Client: The target is an acyl-CoA thioesterase from a Gammaproteobacteria bacterium: MEIARIRLLEAVGLPLAELKRRGFAPVLRSTSIDYKKPLQLGDSVETELWISSLSRIAATMQIRFYRDGRELVASGFQKGLFVSLKTERPYRLSPQEYALFESYLRETADSDREAQATV

The starting design is a 94-residue minibinder: MSEEFLKELQKKLESYAKSLGKGDATAEVRDNDDGTLSITMDIVFKDGSARLRIIMPINAKNLTPEEEKLKKEIIEATAQQLIKIFVEMILANN

Co-folded model of the target and the binder:
Amino acid sequence: MEIARIRLLEAVGLPLAELKRRGFAPVLRSTSIDYKKPLQLGDSVETELWISSLSRIAATMQIRFYRDGRELVASGFQKGLFVSLKTERPYRLSPQEYALFESYLRETADSDREAQATV
Amino acid sequence: MSEEFLKELQKKLESYAKSLGKGDATAEVRDNDDGTLSITMDIVFKDGSARLRIIMPINAKNLTPEEEKLKKEIIEATAQQLIKIFVEMILANN
């Protein structure tokens, strides 16, 4: 499966208009999706997503797909580096900017343990 | 989140999913009152359908009008990316 190269989606859960106004954007540094089980027509899939790592220069978003609310069928992440659109060098979030993004921060949860039990 | 935003989001996500799956799609968007938003997609493909439910944190509060606009853009972009991944998973295994 191809990971979308939509620059604005690399920082899912981040304030995109603020990023554009201040002249910086997340640049996809790495992305991964691990397809654990095939999906079929008729399946019902639920997602879970959160920011698992945030620094003043980078963020990581975690993605989980569950079939029937319990079975982990796909797992992935997107890691982005904040880059100034003006200088093309790393952009360091101000304390105010960091605090705004921090509301989306969450540690990787025990859900991975439950999913492992079903594999 | 306002009812106007939820209805607008439903329309946008239905249109996006139709373009990917090449069939009909419906979206139902709800503010769960627990700091999350749920989006339920029923997407029709050539040989059947599948359901995607997106549960998204929306817990940022006391936002300026400008910050509220940004929050809405993040919600839309996130949902579209997840729909794309989901559709690609279904199509890859048909």
């Amino acid at each position: 499966m191809e990971i979308a190269r939509i620059r604005l989606l690399e920082a899912v859960g981040l304030p995109l208009a603020e990023l554009k106004r201040r002249g910086f954007a997340p640049v996809l540094r790495s992305t991964s999706i691990d397809y654990k089980k095939p999906l079929q027509l008729g399946d019902s899939v639920e997602t879970e997503l959160w920011i698992s790592s945030l620094s003043r220069i980078a963020a990581t978003m975690q993605i989980r797909f569950y079939r029937d609310g319990r079975e982990l069928v796909a797992s992935g992440f997107q890691k982005g580096l904040f880059v100034s659109l003006k200088t093309e060098r790393p952009y360091r979030l101000s304390p105010q900017e960091y605090a705004l993004f921090e509301s989306y921060l969450r540690e990787t949860a025990d859900s991975d343990r439950e999913a492992q039990a079903t594999v | 989140m306002s009812e106007e935003f939820l209805k607008e989001l439903q329309k946008k996500l239905e249109s996006y999913a139709k373009s990917l799956g090449k069939g009909d799609a419906t979206a139902e968007v709800r503010d769960n009152d627990d700091g999350t938003l749920s989006i339920t997609m029923d997407i029709v493909f050539k040989d059947g359908s599948a359901r995607l439910r997106i549960i998204m944190p929306i817990n940022a509060k006391n936002l300026t009008p400008e910050e509220e606009k940004l929050k809405k853009e993040i919600i839309e972009a996130t949902a579209q990316q997840l729909i794309k991944i989901f559709v690609e998973m279904i199509l890859a295994n048909n």

How does it sit?

Consultant: The structures and binding effects here are all model predictions, not experimental findings. The binder's third strand pairs backbone to backbone with the target between Gly42 and Thr47. Its second helix lays Leu82, Ile85, Phe86 and Met89 across a hydrophobic target surface that includes Leu39, Val45 and Phe65.

Client: Binder Gln80, in the second helix, has no steady target contact. Would Gln80→Glu be a step backward?

Consultant: No, the prediction is more like standing still. Glutamate finds no partner either, and the starting design remains the current lead.

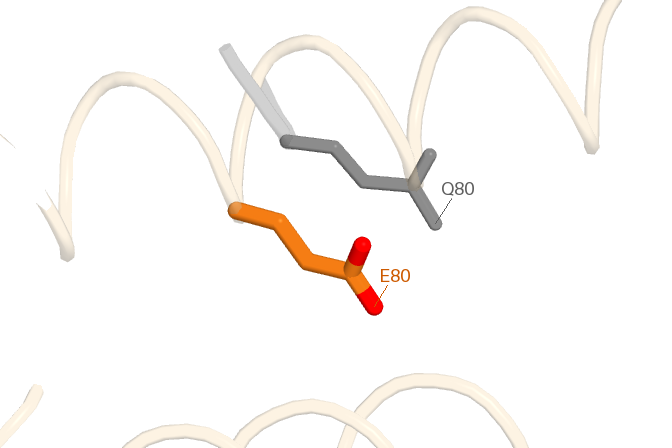
Gln80→Glu, with the old side chain gray and the new one orange; target residues, otherwise blue, are too distant to appear. Dashes in these pictures mark polar contacts in a single prediction; only those that persist from model to model count as bonds in the text.

Client: Binder loop residue Asn59 grazes target Ser103. Is Asn59→Asp stronger or weaker than the current lead?

Consultant: Stronger, as modelled, so it becomes the current lead. Asp59 brushes target Pro15 and Tyr104, while binder Met89 gains target Val73 and binder Asn94 hydrogen-bonds to target Leu39's backbone. The aspartate's own light contacts don't explain the gain.

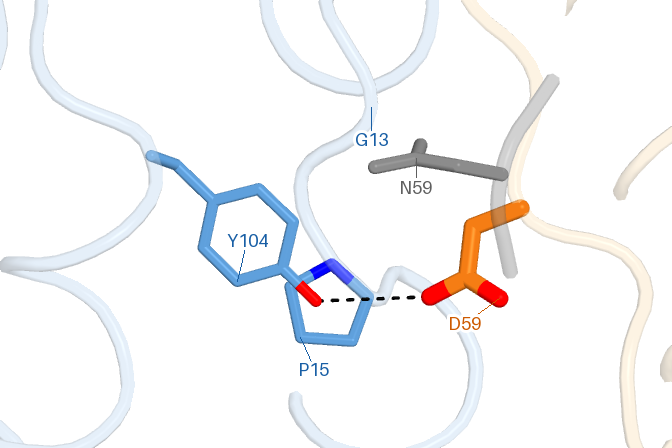
Asn59→Asp, with target Gly13, Pro15 and Tyr104.

Client: Phe45, in the binder's second strand, rests against target Leu41. Is Phe45→Trp tolerated without loss of affinity?

Consultant: No, predicted affinity falls sharply, and no reliable bound arrangement emerges. The larger ring may not fit.

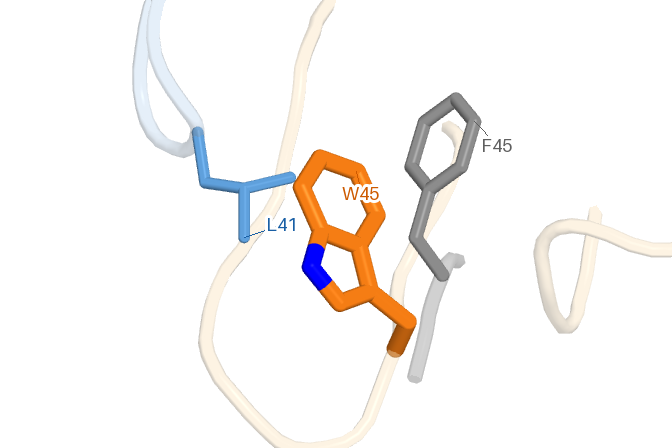
Phe45→Trp, with target Leu41.

Client: In the binder's second helix, Glu67 skims target Ala17 and Lys71 has no steady partner. Is Glu67→Asn with Lys71→Val bad news for binding?

Consultant: Yes, bad news in the prediction. Neither new residue holds a target contact, though binder Ile90 gains target Leu41. Losing the charges may matter, but neither substitution can be blamed individually.

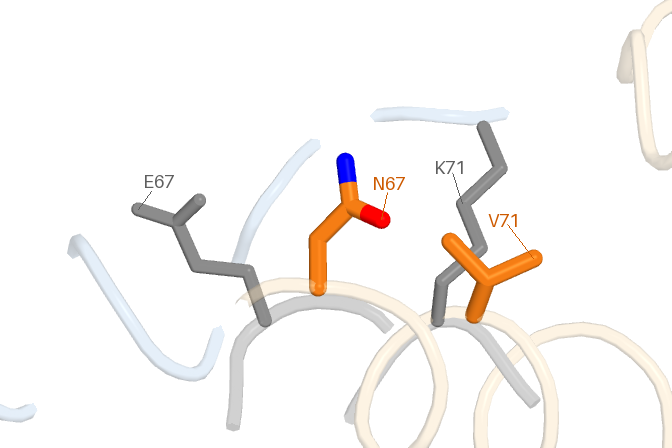
Glu67→Asn and Lys71→Val, with no target residue near enough to draw.

Client: Binder loop residue Asp47 grazes target Leu41, and Pro57, in the binder's third strand, meets target Val12. Does Asp47→Leu with Pro57→Asp outperform the current lead?

Consultant: No, it is predicted to underperform badly, with no dependable placement on the target. A charge beside that valine could be costly, but the two effects can't be separated.

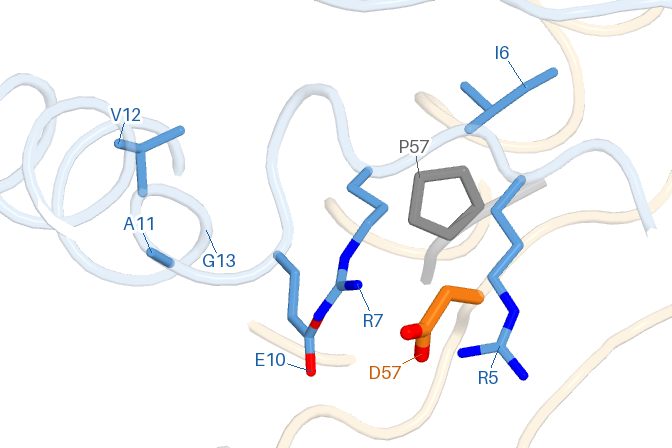
Pro57→Asp, with target residues including Arg7, Glu10 and Val12.

Client: Back to binder Phe45, against target Leu41. Is Phe45→Leu bad news?

Consultant: Yes, computed binding suffers greatly, although Leu45 still meets target Leu41. With tryptophan also faring poorly, the site seems to need phenylalanine's particular size and shape.

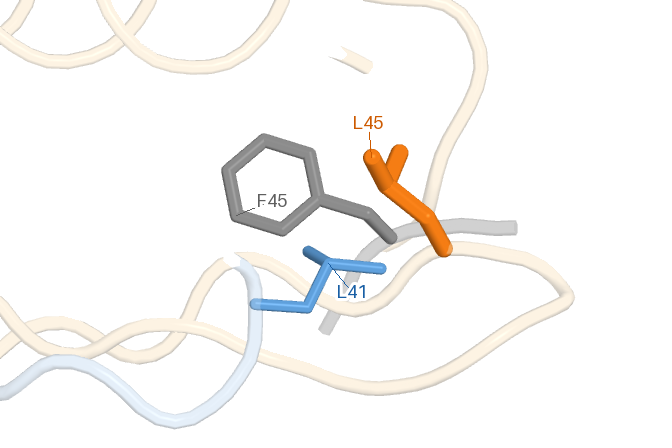
Phe45→Leu, with target Leu41.

Client: Ser49, in the binder's third strand, shares a backbone hydrogen bond with target Gly42. Would Ser49→Pro be a step backward?

Consultant: Yes, predicted binding worsens. That bond survives, but binder Met89 loses target Val73. Proline's rigid ring may strain the strand.

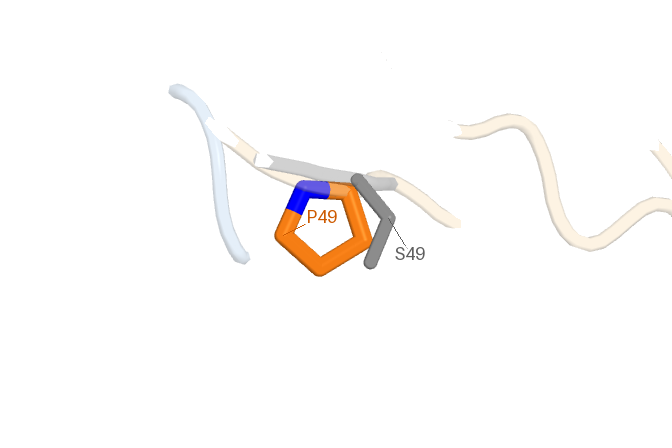
Ser49→Pro, with no target residue close enough to show.

Client: Binder Glu67 only skims target Ala17. Is Glu67→Asp stronger or weaker?

Consultant: Stronger in the model, making it the current lead. Asp67 forms a salt bridge with target Arg22, and the binder shifts. Its Lys69 and Leu70 reach target Glu18, and Leu70 also meets target Leu19, while its Leu82 and Met89 release target Leu49 and Val73. A shorter side chain that keeps its charge plausibly lets this end of the helix settle closer.

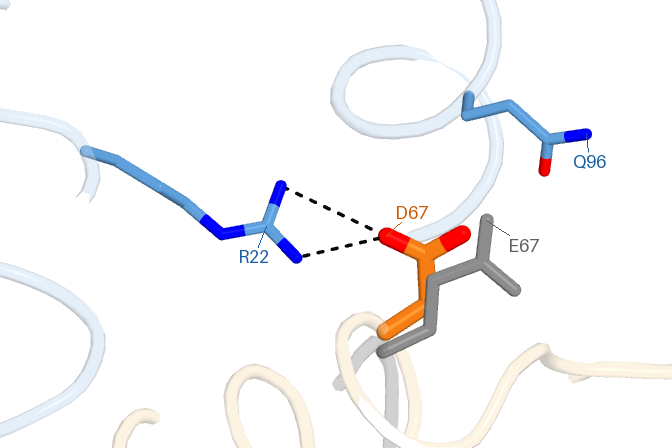
Glu67→Asp, with target Arg22 and Gln96.

Client: Arg53, in the binder's third strand, pairs with the backbone of target Val45 and Thr47 and leans on target Glu46. Is Arg53→His tolerated?

Consultant: Yes, with predicted affinity about unchanged, so the current lead stays. Histidine keeps those contacts and adds a hydrogen bond to target Ser44. The backbone probably matters more here than the charge.

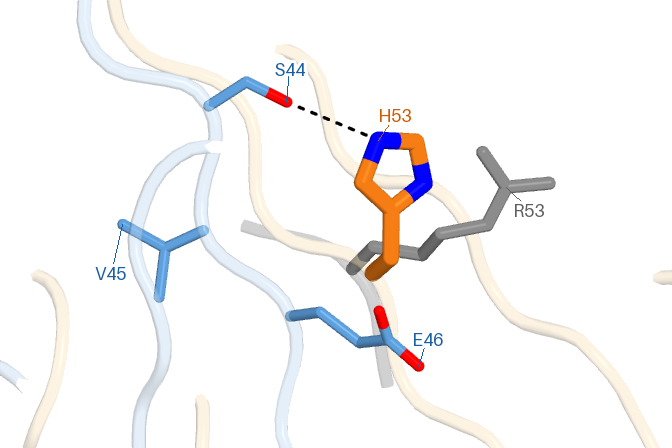
Arg53→His, with target Ser44, Val45 and Glu46.

Client: Nearby, binder Arg51 pairs with target Asp43 and Val45 and touches target Ser44. Is Arg51→Tyr bad news?

Consultant: Neither good nor bad, as computed, and it isn't kept. Tyrosine retains those contacts and also lies against target Gly42. Both residues suit a strand, which may be what counts.

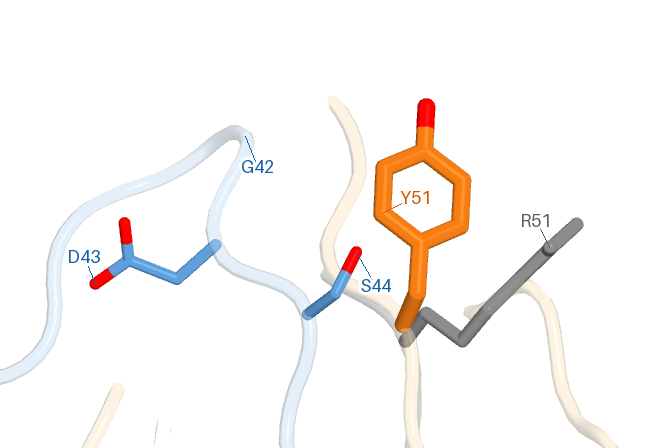
Arg51→Tyr, with target Gly42, Asp43 and Ser44.

Client: Binder Pro57 now rests on target Tyr104. Does Pro57→Trp outperform the current lead?

Consultant: No, it is expected to fall far short, and the model can't place it reliably. Both variants replacing this proline fare badly, suggesting that its compactness or rigidity matters, though only this one isolates it.

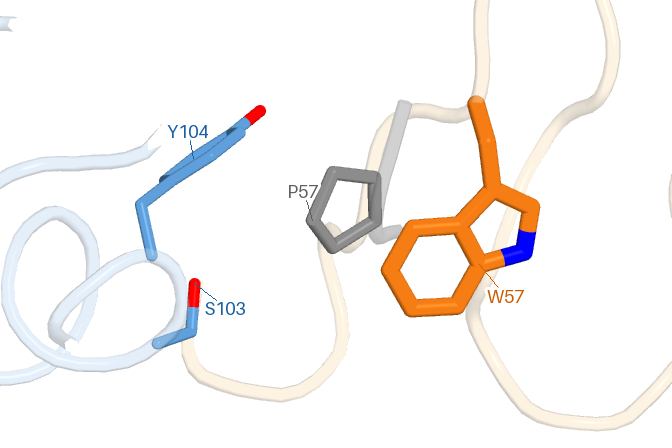
Pro57→Trp, with target Ser103 and Tyr104.

Client: Ile54, in the binder's third strand, lightly touches target Thr47 and Leu49. Does Ile54→Val hurt binding?

Consultant: No, the prediction is neutral, and isoleucine stays. Valine makes the same glancing contacts, so the extra carbon apparently adds little.

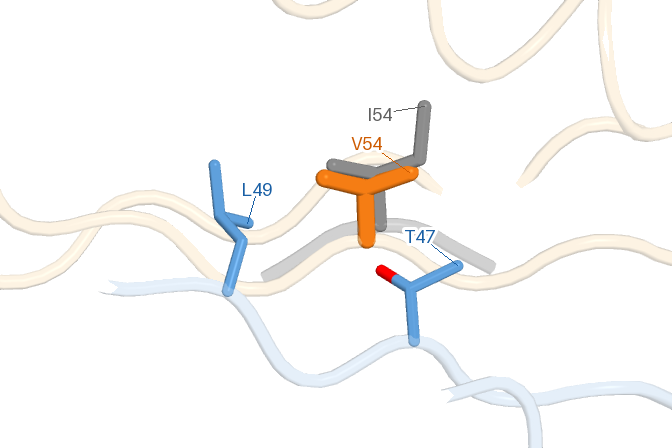
Ile54→Val, with target Thr47 and Leu49.

Client: Binder Arg53 still pairs with target Val45 and Thr47. Would Arg53→Pro be a step backward?

Consultant: Yes, a large one in modelled binding. Pro53 touches target Val45 and keeps a hydrogen bond to target Thr47, but its strand pairing goes, as do the bonds from binder Ser49 and Arg51 to target Gly42 and Asp43. Unlike arginine and histidine, proline has no backbone NH to donate, which probably unzips the pairing.

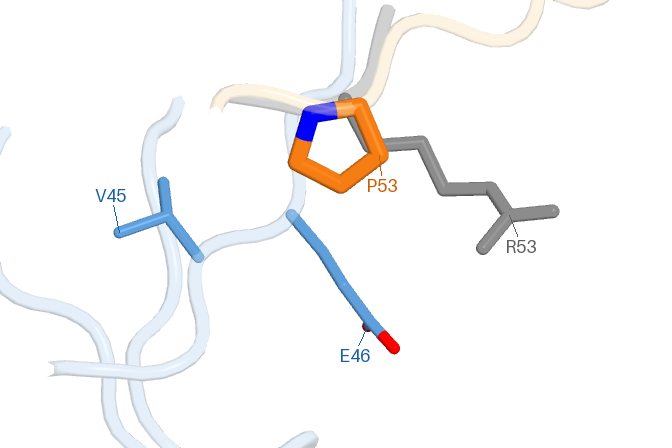
Arg53→Pro, with target Val45 and Glu46.

Client: Phe86, in the binder's second helix, covers target Leu39 and Val45. Is Phe86→Ser stronger or weaker?

Consultant: Far weaker, by prediction. Serine hydrogen-bonds to target Thr47, but the ring's packing disappears and binder Leu52 loses target Phe65. A small polar group likely can't replace that hydrophobic cover.

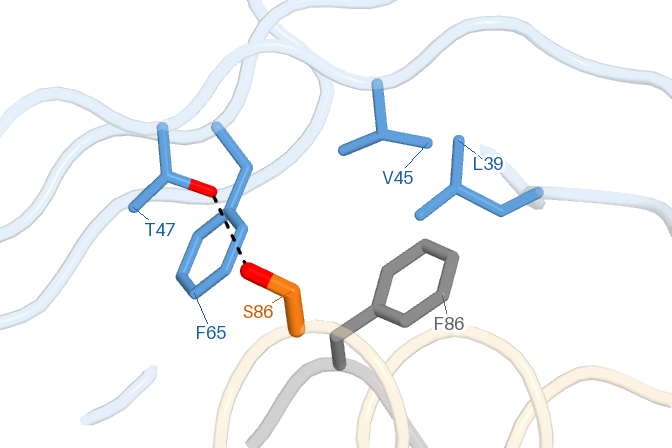
Phe86→Ser, with target Leu39, Val45, Thr47 and Phe65.

Client: Leu52, in the binder's third strand, nestles against target Val45, Thr47 and Phe65. Is Leu52→Lys tolerated?

Consultant: No, much of the predicted affinity is lost. Lysine trades that packing for a hydrogen bond to target Thr47, probably burying a charge in greasy surroundings.

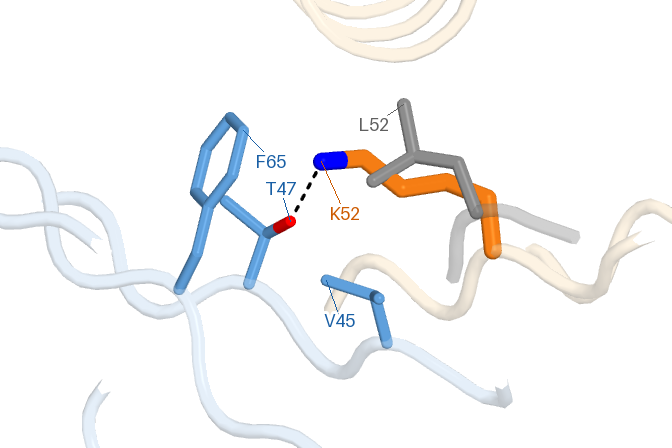
Leu52→Lys, with target Val45, Thr47 and Phe65.

Client: Ala77, in the binder's second helix, has no lasting target contact. Is Ala77→Ile bad news?

Consultant: No, it's good news for predicted binding, and this becomes the current lead. Isoleucine reaches target Leu16. That hydrophobic contact seems to outweigh binder Leu70 leaving target Glu18 and binder Gln81 losing its hydrogen bond to target Gln78.

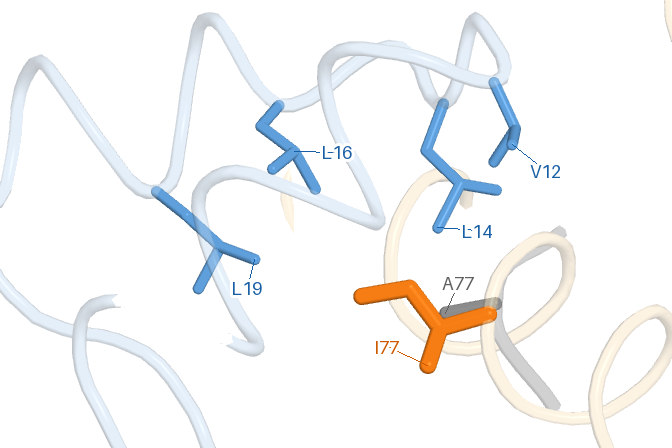
Ala77→Ile, with target Val12, Leu14, Leu16 and Leu19.

Client: Binder Lys12, in the first helix, has no steady partner, while binder Glu66, in the second, hydrogen-bonds through its backbone to target Arg22. Does Lys12→Met with Glu66→Ser outperform the current lead?

Consultant: Yes, it outperforms in the model, and both are kept. Met12 settles against target Leu14, while Ser66 retains the backbone bond and adds hydrogen bonds to target Glu18, Arg21 and Arg22. Binder Glu76 also meets target Leu14, and binder Gln80 bonds to target Val12's backbone. The gain could come from either substitution or both.

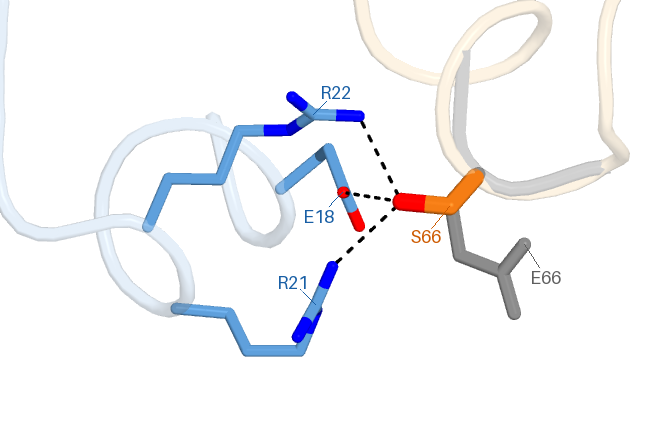
Glu66→Ser, with target Glu18, Arg21 and Arg22.

Client: Lys69, in the binder's second helix, lies against target Glu18. Is Lys69→Ser bad news?

Consultant: No, it's neutral for computed binding, and lysine stays. Serine still touches target Glu18, suggesting that the positive charge contributes little.

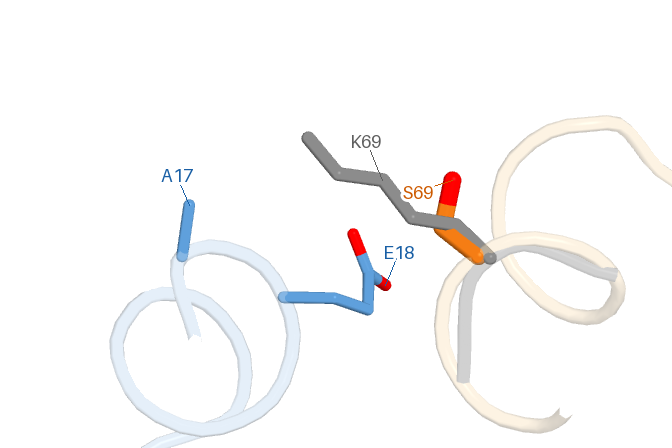
Lys69→Ser, with target Ala17 and Glu18.

Client: Which design comes out best overall?

Consultant: This one: MSEEFLKELQKMLESYAKSLGKGDATAEVRDNDDGTLSITMDIVFKDGSARLRIIMPIDAKNLTPSDEKLKKEIIEITAQQLIKIFVEMILANN

It carries Lys12→Met, Asn59→Asp, Glu66→Ser, Glu67→Asp and Ala77→Ile. It is predicted to bind far better than the starting design, with a confidently modelled interface.

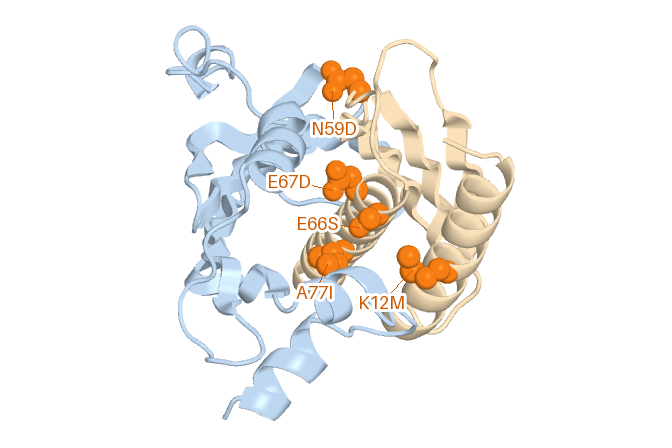
The final complex, with the target pale blue, the binder pale orange and the side chains that differ from the start as orange spheres.

Client: So what does this target want from a binder?

Consultant: The predictions favor a strand, at binder positions 49 to 53, paired with the target from Gly42 to Thr47. Beside it, they favor closely fitted hydrophobic side chains: binder Phe45 on target Leu41, binder Leu52 on target Val45 and Phe65, and binder Phe86 on target Leu39 and Val45. They also favor keeping binder Pro57 against target Tyr104.

The modelled gains lie mostly around that core: a short acid at binder position 67 for target Arg22, a larger hydrophobic residue at 77 for target Leu16 and, as a pair, methionine at 12 and serine at 66. Aspartate at 59 helps for unclear reasons, while binder positions 51, 53, 54 and 69 allow some side-chain variation.

The predictions argue against proline in the pairing stretch, polar or charged replacements for binder Leu52 and Phe86, bulk at binder position 57, and making binder Phe45 either larger or smaller.